# Minibinder design against a NifU family protein

The target was a NifU family protein from an Elusimicrobiota bacterium.

Target sequence: MIKIVEVQATPNPDALKFIADARLVERGAKSYEDAAAAQGHPLAEALFAAGPVSSVFLLDRFVTVTKFPNGDWAALEPKIRAALEAHAQPAAPAATEAAAGGEDVLARINAVIDENVRPALAGDGGGLQVVDFSDNILSVHYQGACGGCPSASAGTLFAIQNLLQRMVDPKIQVVSV

Starting binder sequence: SDDDDDEEFAREFYRFSRLIEAMLKKLPPEEAEEFRRENYEFFRQERERYLKERRKKRRKKKN

Backbone model:
């Protein structure tokens, strides 16, 4: 049974980080940009059902839950904790090679995005959902805080691509879906 | 109006610059400088392209 041992603030007041006592994902990260993306994933479904949750992010031992701006953490935080403790389990690795020695390029991509990109986007209230990675093309759903900022939106995608090319693999290209 | 374009640019540039500066915090200084240069140049080019498209739409409205 997973227990939440700590709740940490983030630079985004609409996001809280819930620290578990065991790993929630074995490798890489899981990101759910909306309730539709959570379908078929019991923990994510329960988190979106707990209240006005706009996105969910899992990495290693923690879950970052982002609420809509009009949500109230006083009401939402206990419901998120209850959902995590009721539904979170050490994720059974879906991959047959959970102990394999090879590094997953997608896991490296997610690590860079989580460390360098999502905090920057969260500062403006935006977000990024990784939809797919195939043939060196990373498909993302980008949500910017400035609706109708086409130059900034295009620039953000270019910056993410440039960063991943520098830190992971120069062949990576990023497209918005 | 051209004044609306200038205000829009200032908002977009401010948001973009904050994003770029946050992303480069963990890069080595040389990488950070190149990252900054490339991304600001791309943003400038995209803004110029956007303004050209907006001018075409305004001319069509006059007809």
């Amino acid at each position: 049974m997973i227990k939440i041992v700590e709740v940490q603030a983030t630079p985004n007041p609409d996001a809280l980080k819930f620290i578990a006592d065991a790993r929630l994902v074995e490798r890489g990260a899981k990101s759910y940009e909306d309730a539709a993306a959570a379908q078929g994933h019991p923990l994510a479904e329960a988190l979106f059902a707990a209240g006005p949750v706009s996105s969910v992010f899992l990495l290693d031992r923690f879950v970052t839950v982002t609420k809509f701006p009009n949500g109230d953490w006083a009401a939402l935080e206990p419901k998120i904790r209850a959902a995590l403790e009721a539904h979170a389990q050490p994720a059974a690795p879906a991959a047959t090679e959970a102990a394999a020695g090879g590094e997953d390029v997608l896991a490296r991509i997610n690590a860079v995005i989580d460390e360098n990109v999502r905090p920057a986007l969260a500062g403006d209230g935006g977000g990024l959902q990784v939809v797919d990675f195939s043939d060196n093309i990373l498909s993302v759903h980008y949500q910017g805080a400035c609706g109708g900022c086409p130059s900034a939106s295009a620039g953000t995608l270019f910056a993410i691509q440039n960063l991943l090319q520098r830190m992971v693999d120069p062949k990576i290209q990023v497209v918005s879906v | 109006s051209d004044d609306d374009d200038d205000e829009e640019f200032a908002r977009e540039f401010y948001r973009f610059s904050r994003l770029i500066e946050a992303m480069l915090k963990k890069l080595p200084p040389e990488e950070a400088e190149e990252f900054r240069r490339e991304n600001y140049e791309f943003f400038r080019q995209e803004r110029e392209r956007y303004l050209k498209e907006r001018r075409k739409k305004r001319r069509k409205k006059k007809n």

All structures were predicted, and every effect on binding was computed from their interfaces rather than measured.

Variant 1. The first edits to the starting design, the initial reference, were F16Q and E31K. Binder F16, in helix 1, had rested on target G155, and E31, in helix 2, had formed a salt bridge with target R166. The variant was predicted to bind far worse, with no reliable placement on the target. Losing a ring over the exposed glycine backbone or putting lysine near arginine could each explain this.

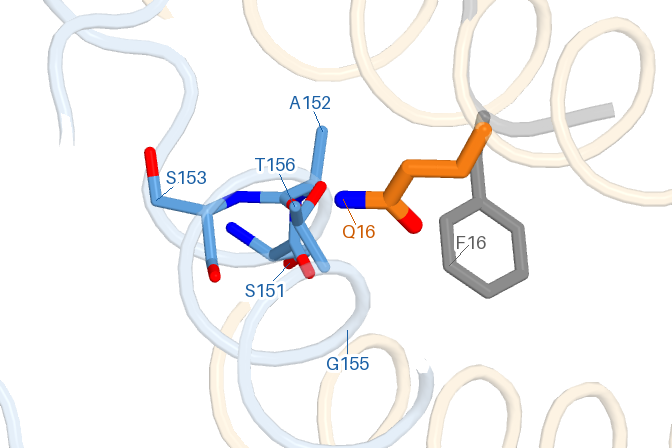
F16Q on the earlier pose near target A152, G155 and T156, with the old side chain gray, the new one orange and target residues blue. Dashes in these pictures mark polar contacts in a single prediction; the text goes by what most predictions agree on, which may be fewer bonds.

Variant 2. E12F changed a helix 1 residue lying against target C149, while R49K changed a helix 2 residue with no lasting contact. The pair scored below the reference. F12 lay on target S151 instead, and binder F43 lost that serine, suggesting that the new ring displaced a neighbor. K49 made no stable contact.

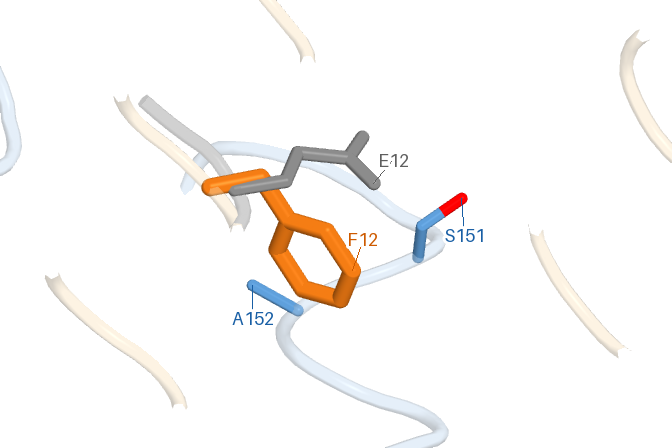
E12F near target S151 and A152, with the old binder overlaid on the new pose.

Variant 3. K26R altered the binder's loop lysine, which had paired with target E115. N39Q lengthened a helix 2 residue that had touched target F158 and A159 and hydrogen-bonded to the A159 backbone. These edits were predicted to impair binding severely, and the complex could not be modelled with confidence. Both preserved charge, so side-chain length or shape may have mattered.

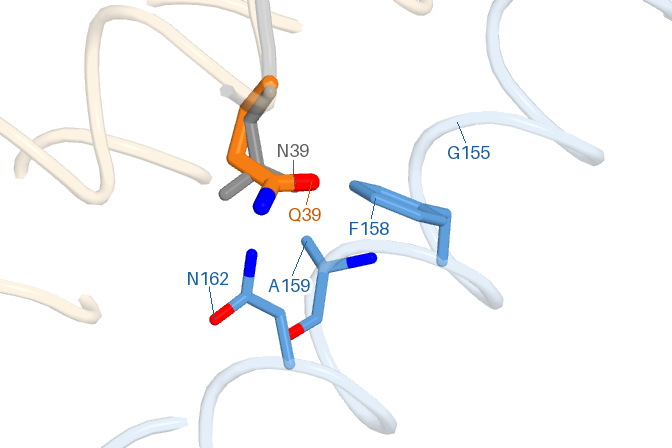
N39Q on the earlier pose, near target F158, A159 and N162.

Variant 4. E31Y alone replaced the glutamate paired with target R166. It was predicted to diminish binding. The tyrosine only grazed target R166 and M167, and binder F43, E46 and Y50 lost contacts farther along helix 2. The charge pair may have helped seat that helix.

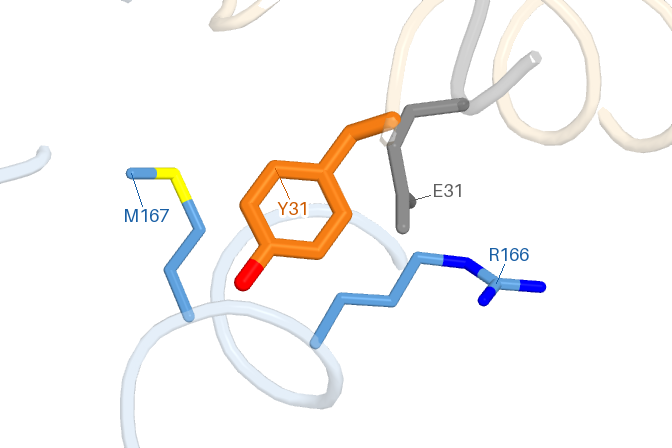
E31Y beside target R166 and M167.

Variant 5. R15N shortened a helix 1 residue that had touched target C146, and F35L removed a helix 2 ring lying across target A159, N162, L163 and R166. The variant was predicted to bind better and became the reference. N15 met target P11, while L35 kept N162 and R166. Binder M23 reached target I160, and N39 traded its backbone hydrogen bond for one to target N162. The smaller leucine may have let the helices settle differently, though neither edit was tested alone.

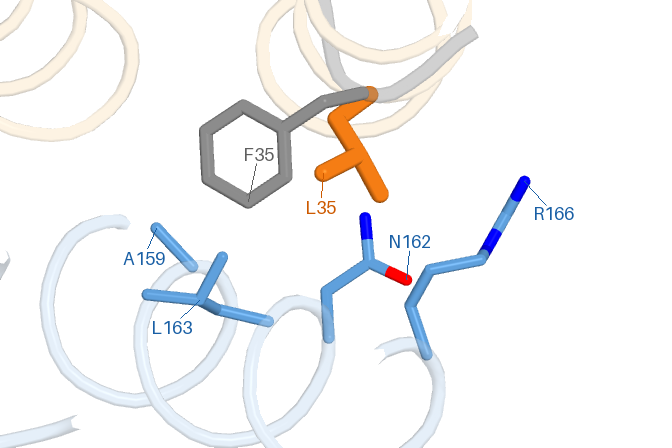
F35L beside target A159, N162, L163 and R166.

Variant 6. N15W put tryptophan where the asparagine had touched only target P11. This edit was predicted to boost binding and was carried forward. W15 spread across target loop residues A9, T10 and P11 and also reached D124. Its broad indole probably covered surface that asparagine was too small to span.

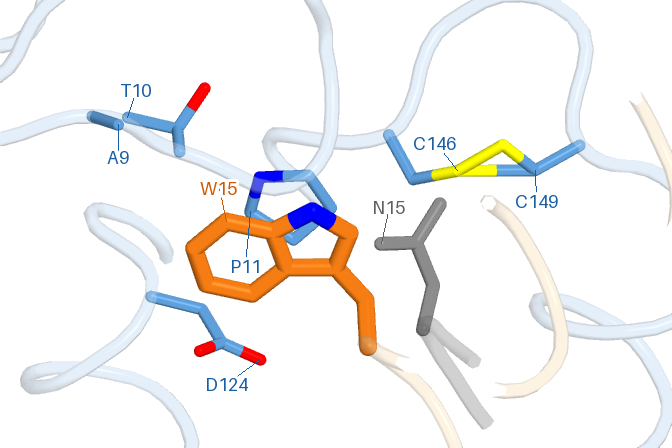
N15W among target A9, T10, P11 and D124.

Variant 7. The edits were A22K, K26N and R47W. Binder A22, in helix 1, had sat on target A120, K26 had leaned on target E115, and R47, in helix 2, had brushed target S151. The combination scored above the reference and replaced it. K22 stayed on A120, N26 had no regular partner, and W47 only skimmed target C149 and S151. Binder E46 gained a hydrogen bond to S151 involving backbone, but the contacts did not single out a responsible edit.

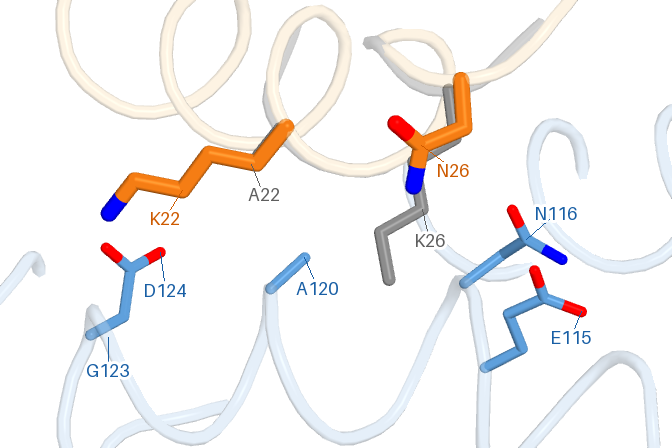
A22K and K26N near target E115, N116 and A120.

Variant 8. W15F, L19M and Y50E were combined. Binder W15 had spanned target A9, T10, P11 and D124; L19, in helix 1, had nestled against target A120, L121 and T156; and Y50, in helix 2, had covered target P150. Predicted binding was worse. M19 kept all the leucine's partners, but F15 held only P11 and E50 scarcely reached P150 or S151. Reduced coverage at position 15 was a plausible cause.

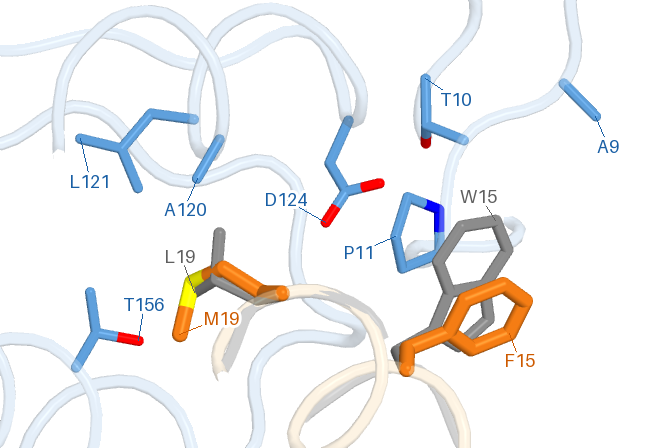
L19M and W15F near target P11, A120, L121 and T156.

Variant 9. L19M was joined by E34P and F42M in helix 2. Besides L19's contacts with target A120, L121 and T156, this affected E34's salt bridge with target R166 and F42's packing on target A154, G155 and F158. The variant scored below the reference. M19 retained only T156, M42 only F158, and P34 no steady partner. Thinner packing and proline's tendency to disrupt helices could both have contributed.

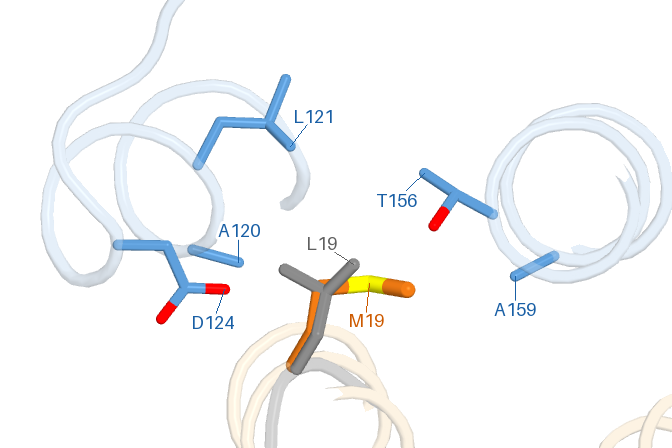
L19M near target A120, L121 and T156.

Variant 10. Y14K changed a helix 1 residue without a regular target partner, L19M again replaced the leucine on target A120, L121 and T156, and L35F restored the ring where leucine had met target N162 and R166. Together they were predicted to diminish binding. K14 made no lasting contact, and M19 held only T156. F35 regained target A159 and L163, but binder M23 lost target I160, so the ring may have gained contacts at a neighbor's expense.

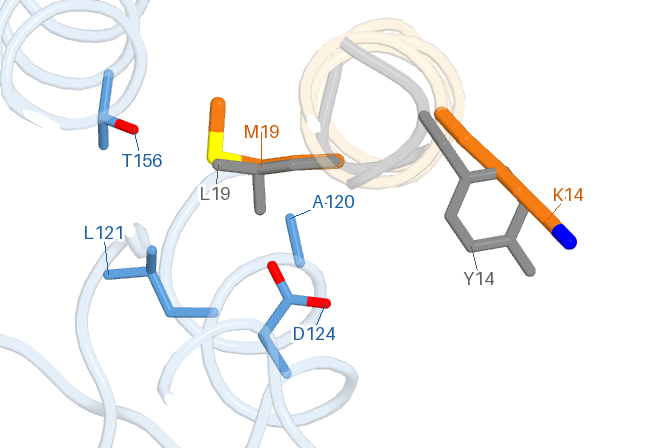
L19M and Y14K, with target A120, L121, D124 and T156.

Variant 11. L27W enlarged the binder loop residue that rested on target L163. The variant was predicted to bind worse. W27 kept L163 and added target M167, and binder M23 also reached L163. These added contacts did not explain the decline.

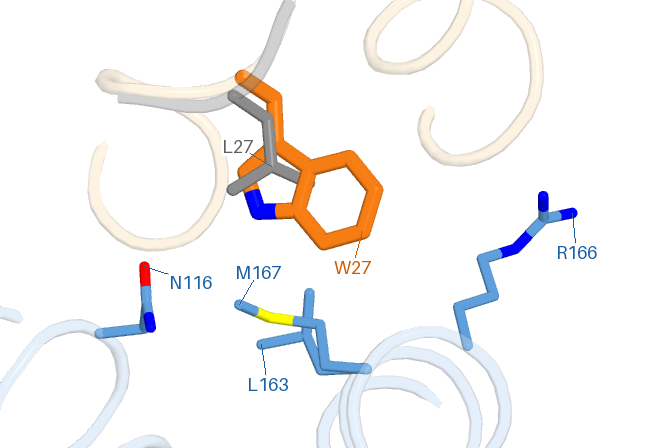
L27W near target L163 and M167.

Variant 12. E38W replaced a helix 2 glutamate that had hydrogen-bonded to target N162 and paired with target R166. It scored far below the reference. W38 made only glancing contact with target F158, N162 and R166, and binder L35 lost N162. The bulky ring apparently fitted this polar patch poorly, giving up both polar interactions for little packing.

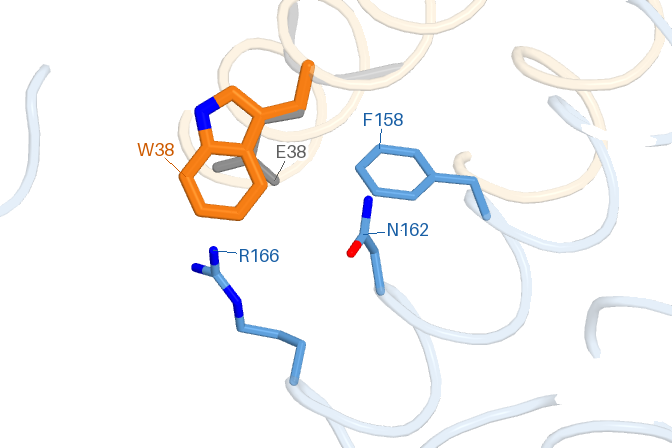
E38W near target F158, N162 and R166, with the old binder overlaid on the new pose.

Variant 13. E34Q removed the charge from a binder residue that had lain against target R166 and formed a salt bridge with it. Predicted binding was essentially unchanged, and the reference stayed. Q34 hardly touched R166, and binder E38 lost its salt bridge too. These charge pairs therefore seemed dispensable, suggesting that E38W had suffered more from its bulk or the lost N162 hydrogen bond.

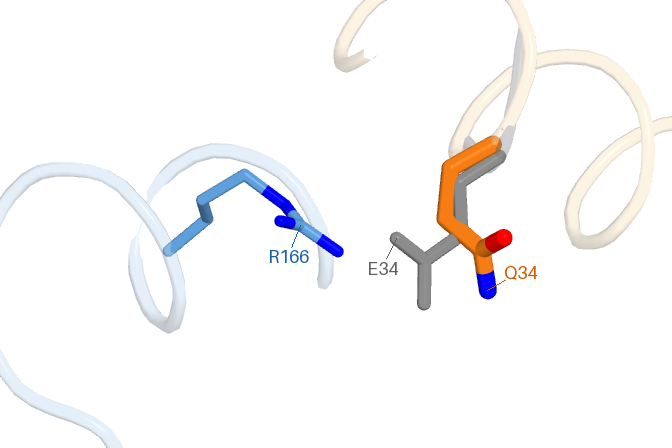
E34Q beside target R166.

Variant 14. M23E, L27Y and L35Y changed three aliphatic binder residues. M23, in helix 1, had contacted target A159 and I160, L27 target L163, and L35 target N162 and R166. The set was predicted to impair binding greatly and yielded no dependable complex. A carboxylate against nonpolar surface was a likely liability, although the two larger rings may also have crowded the interface.

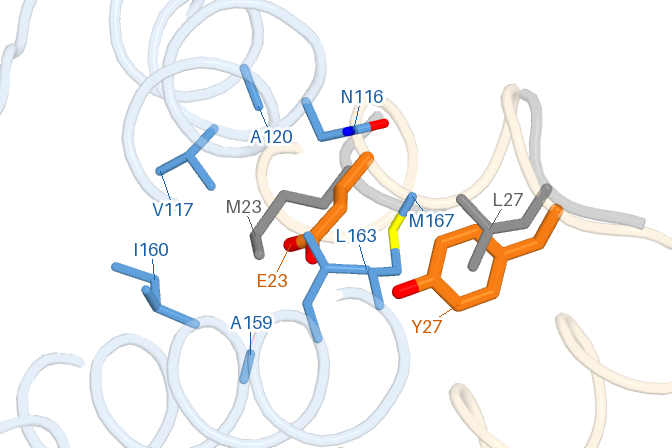
M23E and L27Y on the earlier pose, near target A159, I160 and L163.

Variant 15. R11L, L19R and K22V all fell in helix 1. Binder R11 had grazed target P11 and P13, L19 had packed on target A120, L121 and T156, and K22 on A120. The variant scored about level with the reference and was not kept. L11 had no stable contact, and V22 touched target P119 and A120. R19 preserved the leucine's packing, adding a salt bridge to target D124 and a hydrogen bond to T156. Its long aliphatic stem probably stood in for leucine while its charged tip found partners.

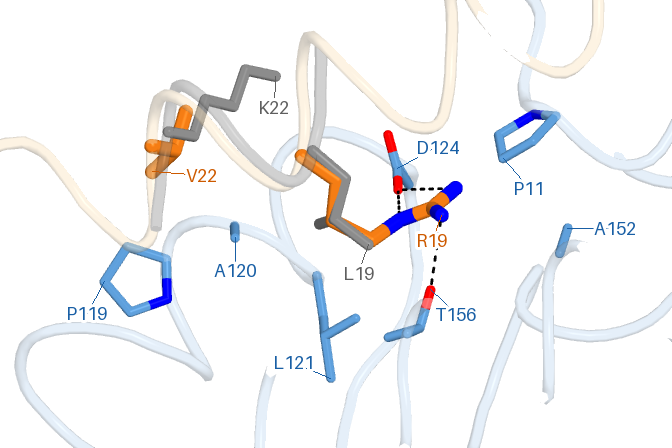
L19R and K22V near target P119, A120, L121, D124 and T156.

Variant 16. W15L, F42L and Y50V removed three binder rings, which had covered target A9 to P11 plus D124, target A154, G155 and F158, and target P150, respectively. The variant was predicted to bind much worse. L15 kept only P11, L42 only F158, and V50 no consistent contact. The smaller side chains probably left too much surface uncovered, though their separate costs were unknown.

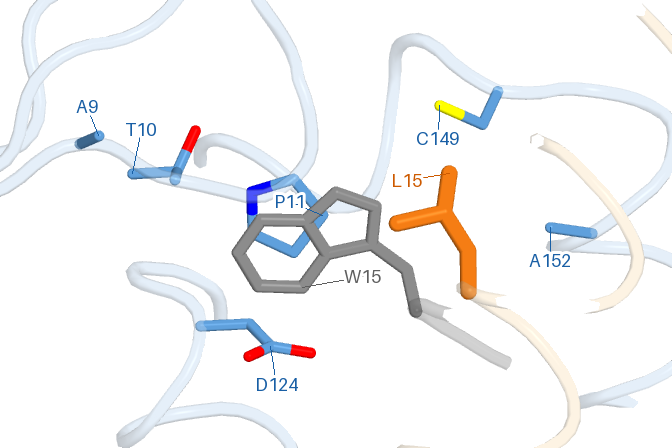
W15L near target A9, T10, P11 and D124.

Variant 17. W15N and L35F reversed earlier edits, replacing the tryptophan on the target's A9 to P11 loop and the leucine on target N162 and R166. They were predicted to impair binding. N15 found no steady partner, consistent with the tryptophan's benefit in variant 6. As in variant 10, F35 added target A159 and L163 while binder M23 lost target I160.

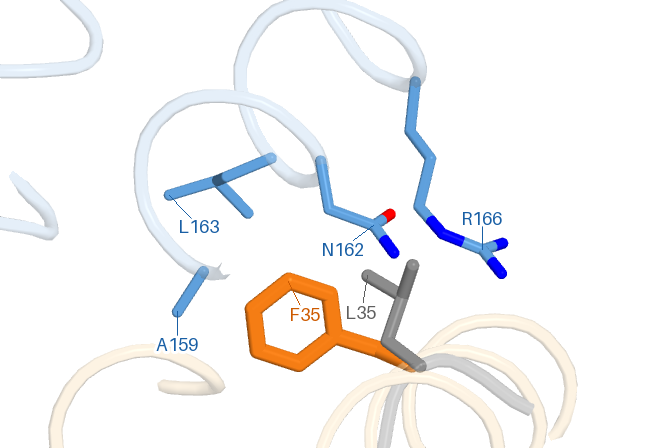
L35F beside target A159, N162, L163 and R166.

Variant 18. The edits were F16L, L19E and E46M. Binder F16 had lain on target G155, and L19 on target A120, L121 and T156. E46, in helix 2, had touched target S151 and A154 and hydrogen-bonded to the serine. The result scored far below the reference. L16 added target A152 and T156, while M46 kept only A154. E19 lost A120 but hydrogen-bonded to target Y142, T156 and the A145 backbone. Those bonds may not have repaid the cost of burying an acid near target D124, where arginine had been tolerated.

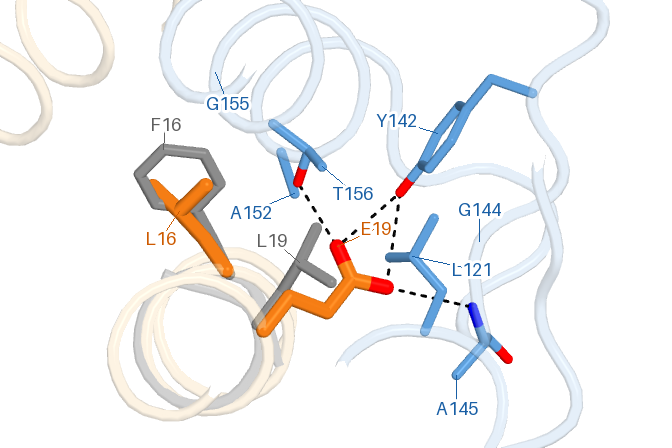
L19E and F16L near target L121, Y142, A145, G155 and T156, with the old binder overlaid on the new pose.

Variant 19. M23F replaced the methionine on target A159 and I160, and Y50E the tyrosine on target P150. The pair was predicted to bind about as well as the reference, which was retained. F23 kept both partners, added target V117 and A120, and made a backbone hydrogen bond with target N116. E50 hydrogen-bonded to target S151. Either both edits were tolerated or their effects cancelled.

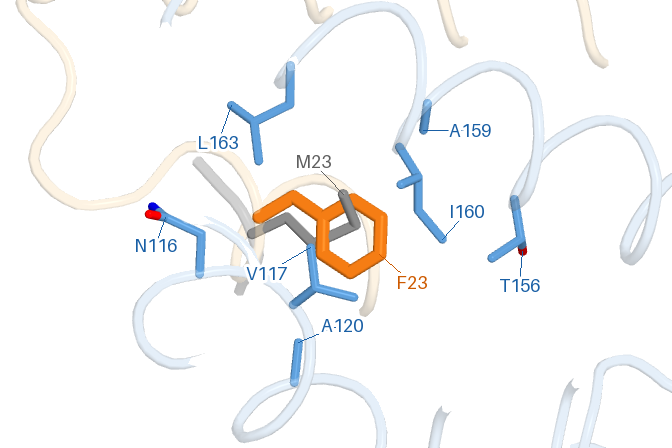
M23F among target N116, V117, A120, A159 and I160.

The best design was variant 7, carrying R15W, A22K, K26N, F35L and R47W relative to the start. It was predicted to bind far better than the starting design, with a confidently modelled interface.

Final binder sequence: SDDDDDEEFAREFYWFSRLIEKMLKNLPPEEAEELRRENYEFFRQEWERYLKERRKKRRKKKN

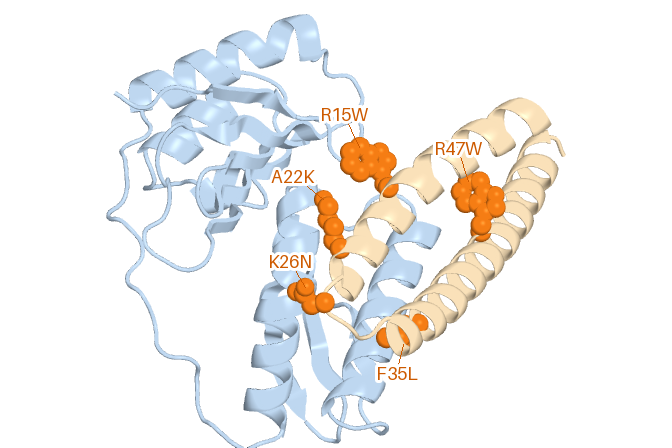
The final complex, with the target pale blue, the binder pale orange and side chains changed from the start as orange spheres.

The predictions favored a nonpolar core with polar residues at its edge. The clearest preference was tryptophan at binder position 15, spanning target A9 to P11 and D124. Position 19 suited leucine against target A120, L121 and T156, with arginine a possible substitute, and position 23 suited methionine or perhaps phenylalanine on target A159 and I160. Binder F16 and F42 over target G155 appeared worth keeping, though they were only changed alongside other residues. Leucine was preferred to tryptophan at 27 and, less certainly, to phenylalanine at 35.

Near target N162 and R166, the predictions favored glutamate at binder positions 31 and 38 and the short amide of N39, while position 34 accepted glutamine. They argued against large rings at 27, 31 and 38 and, from combined edits, against acids at 19 or 23 and against shrinking several interface aromatics at once. Extra contacts alone did not reliably improve predicted binding.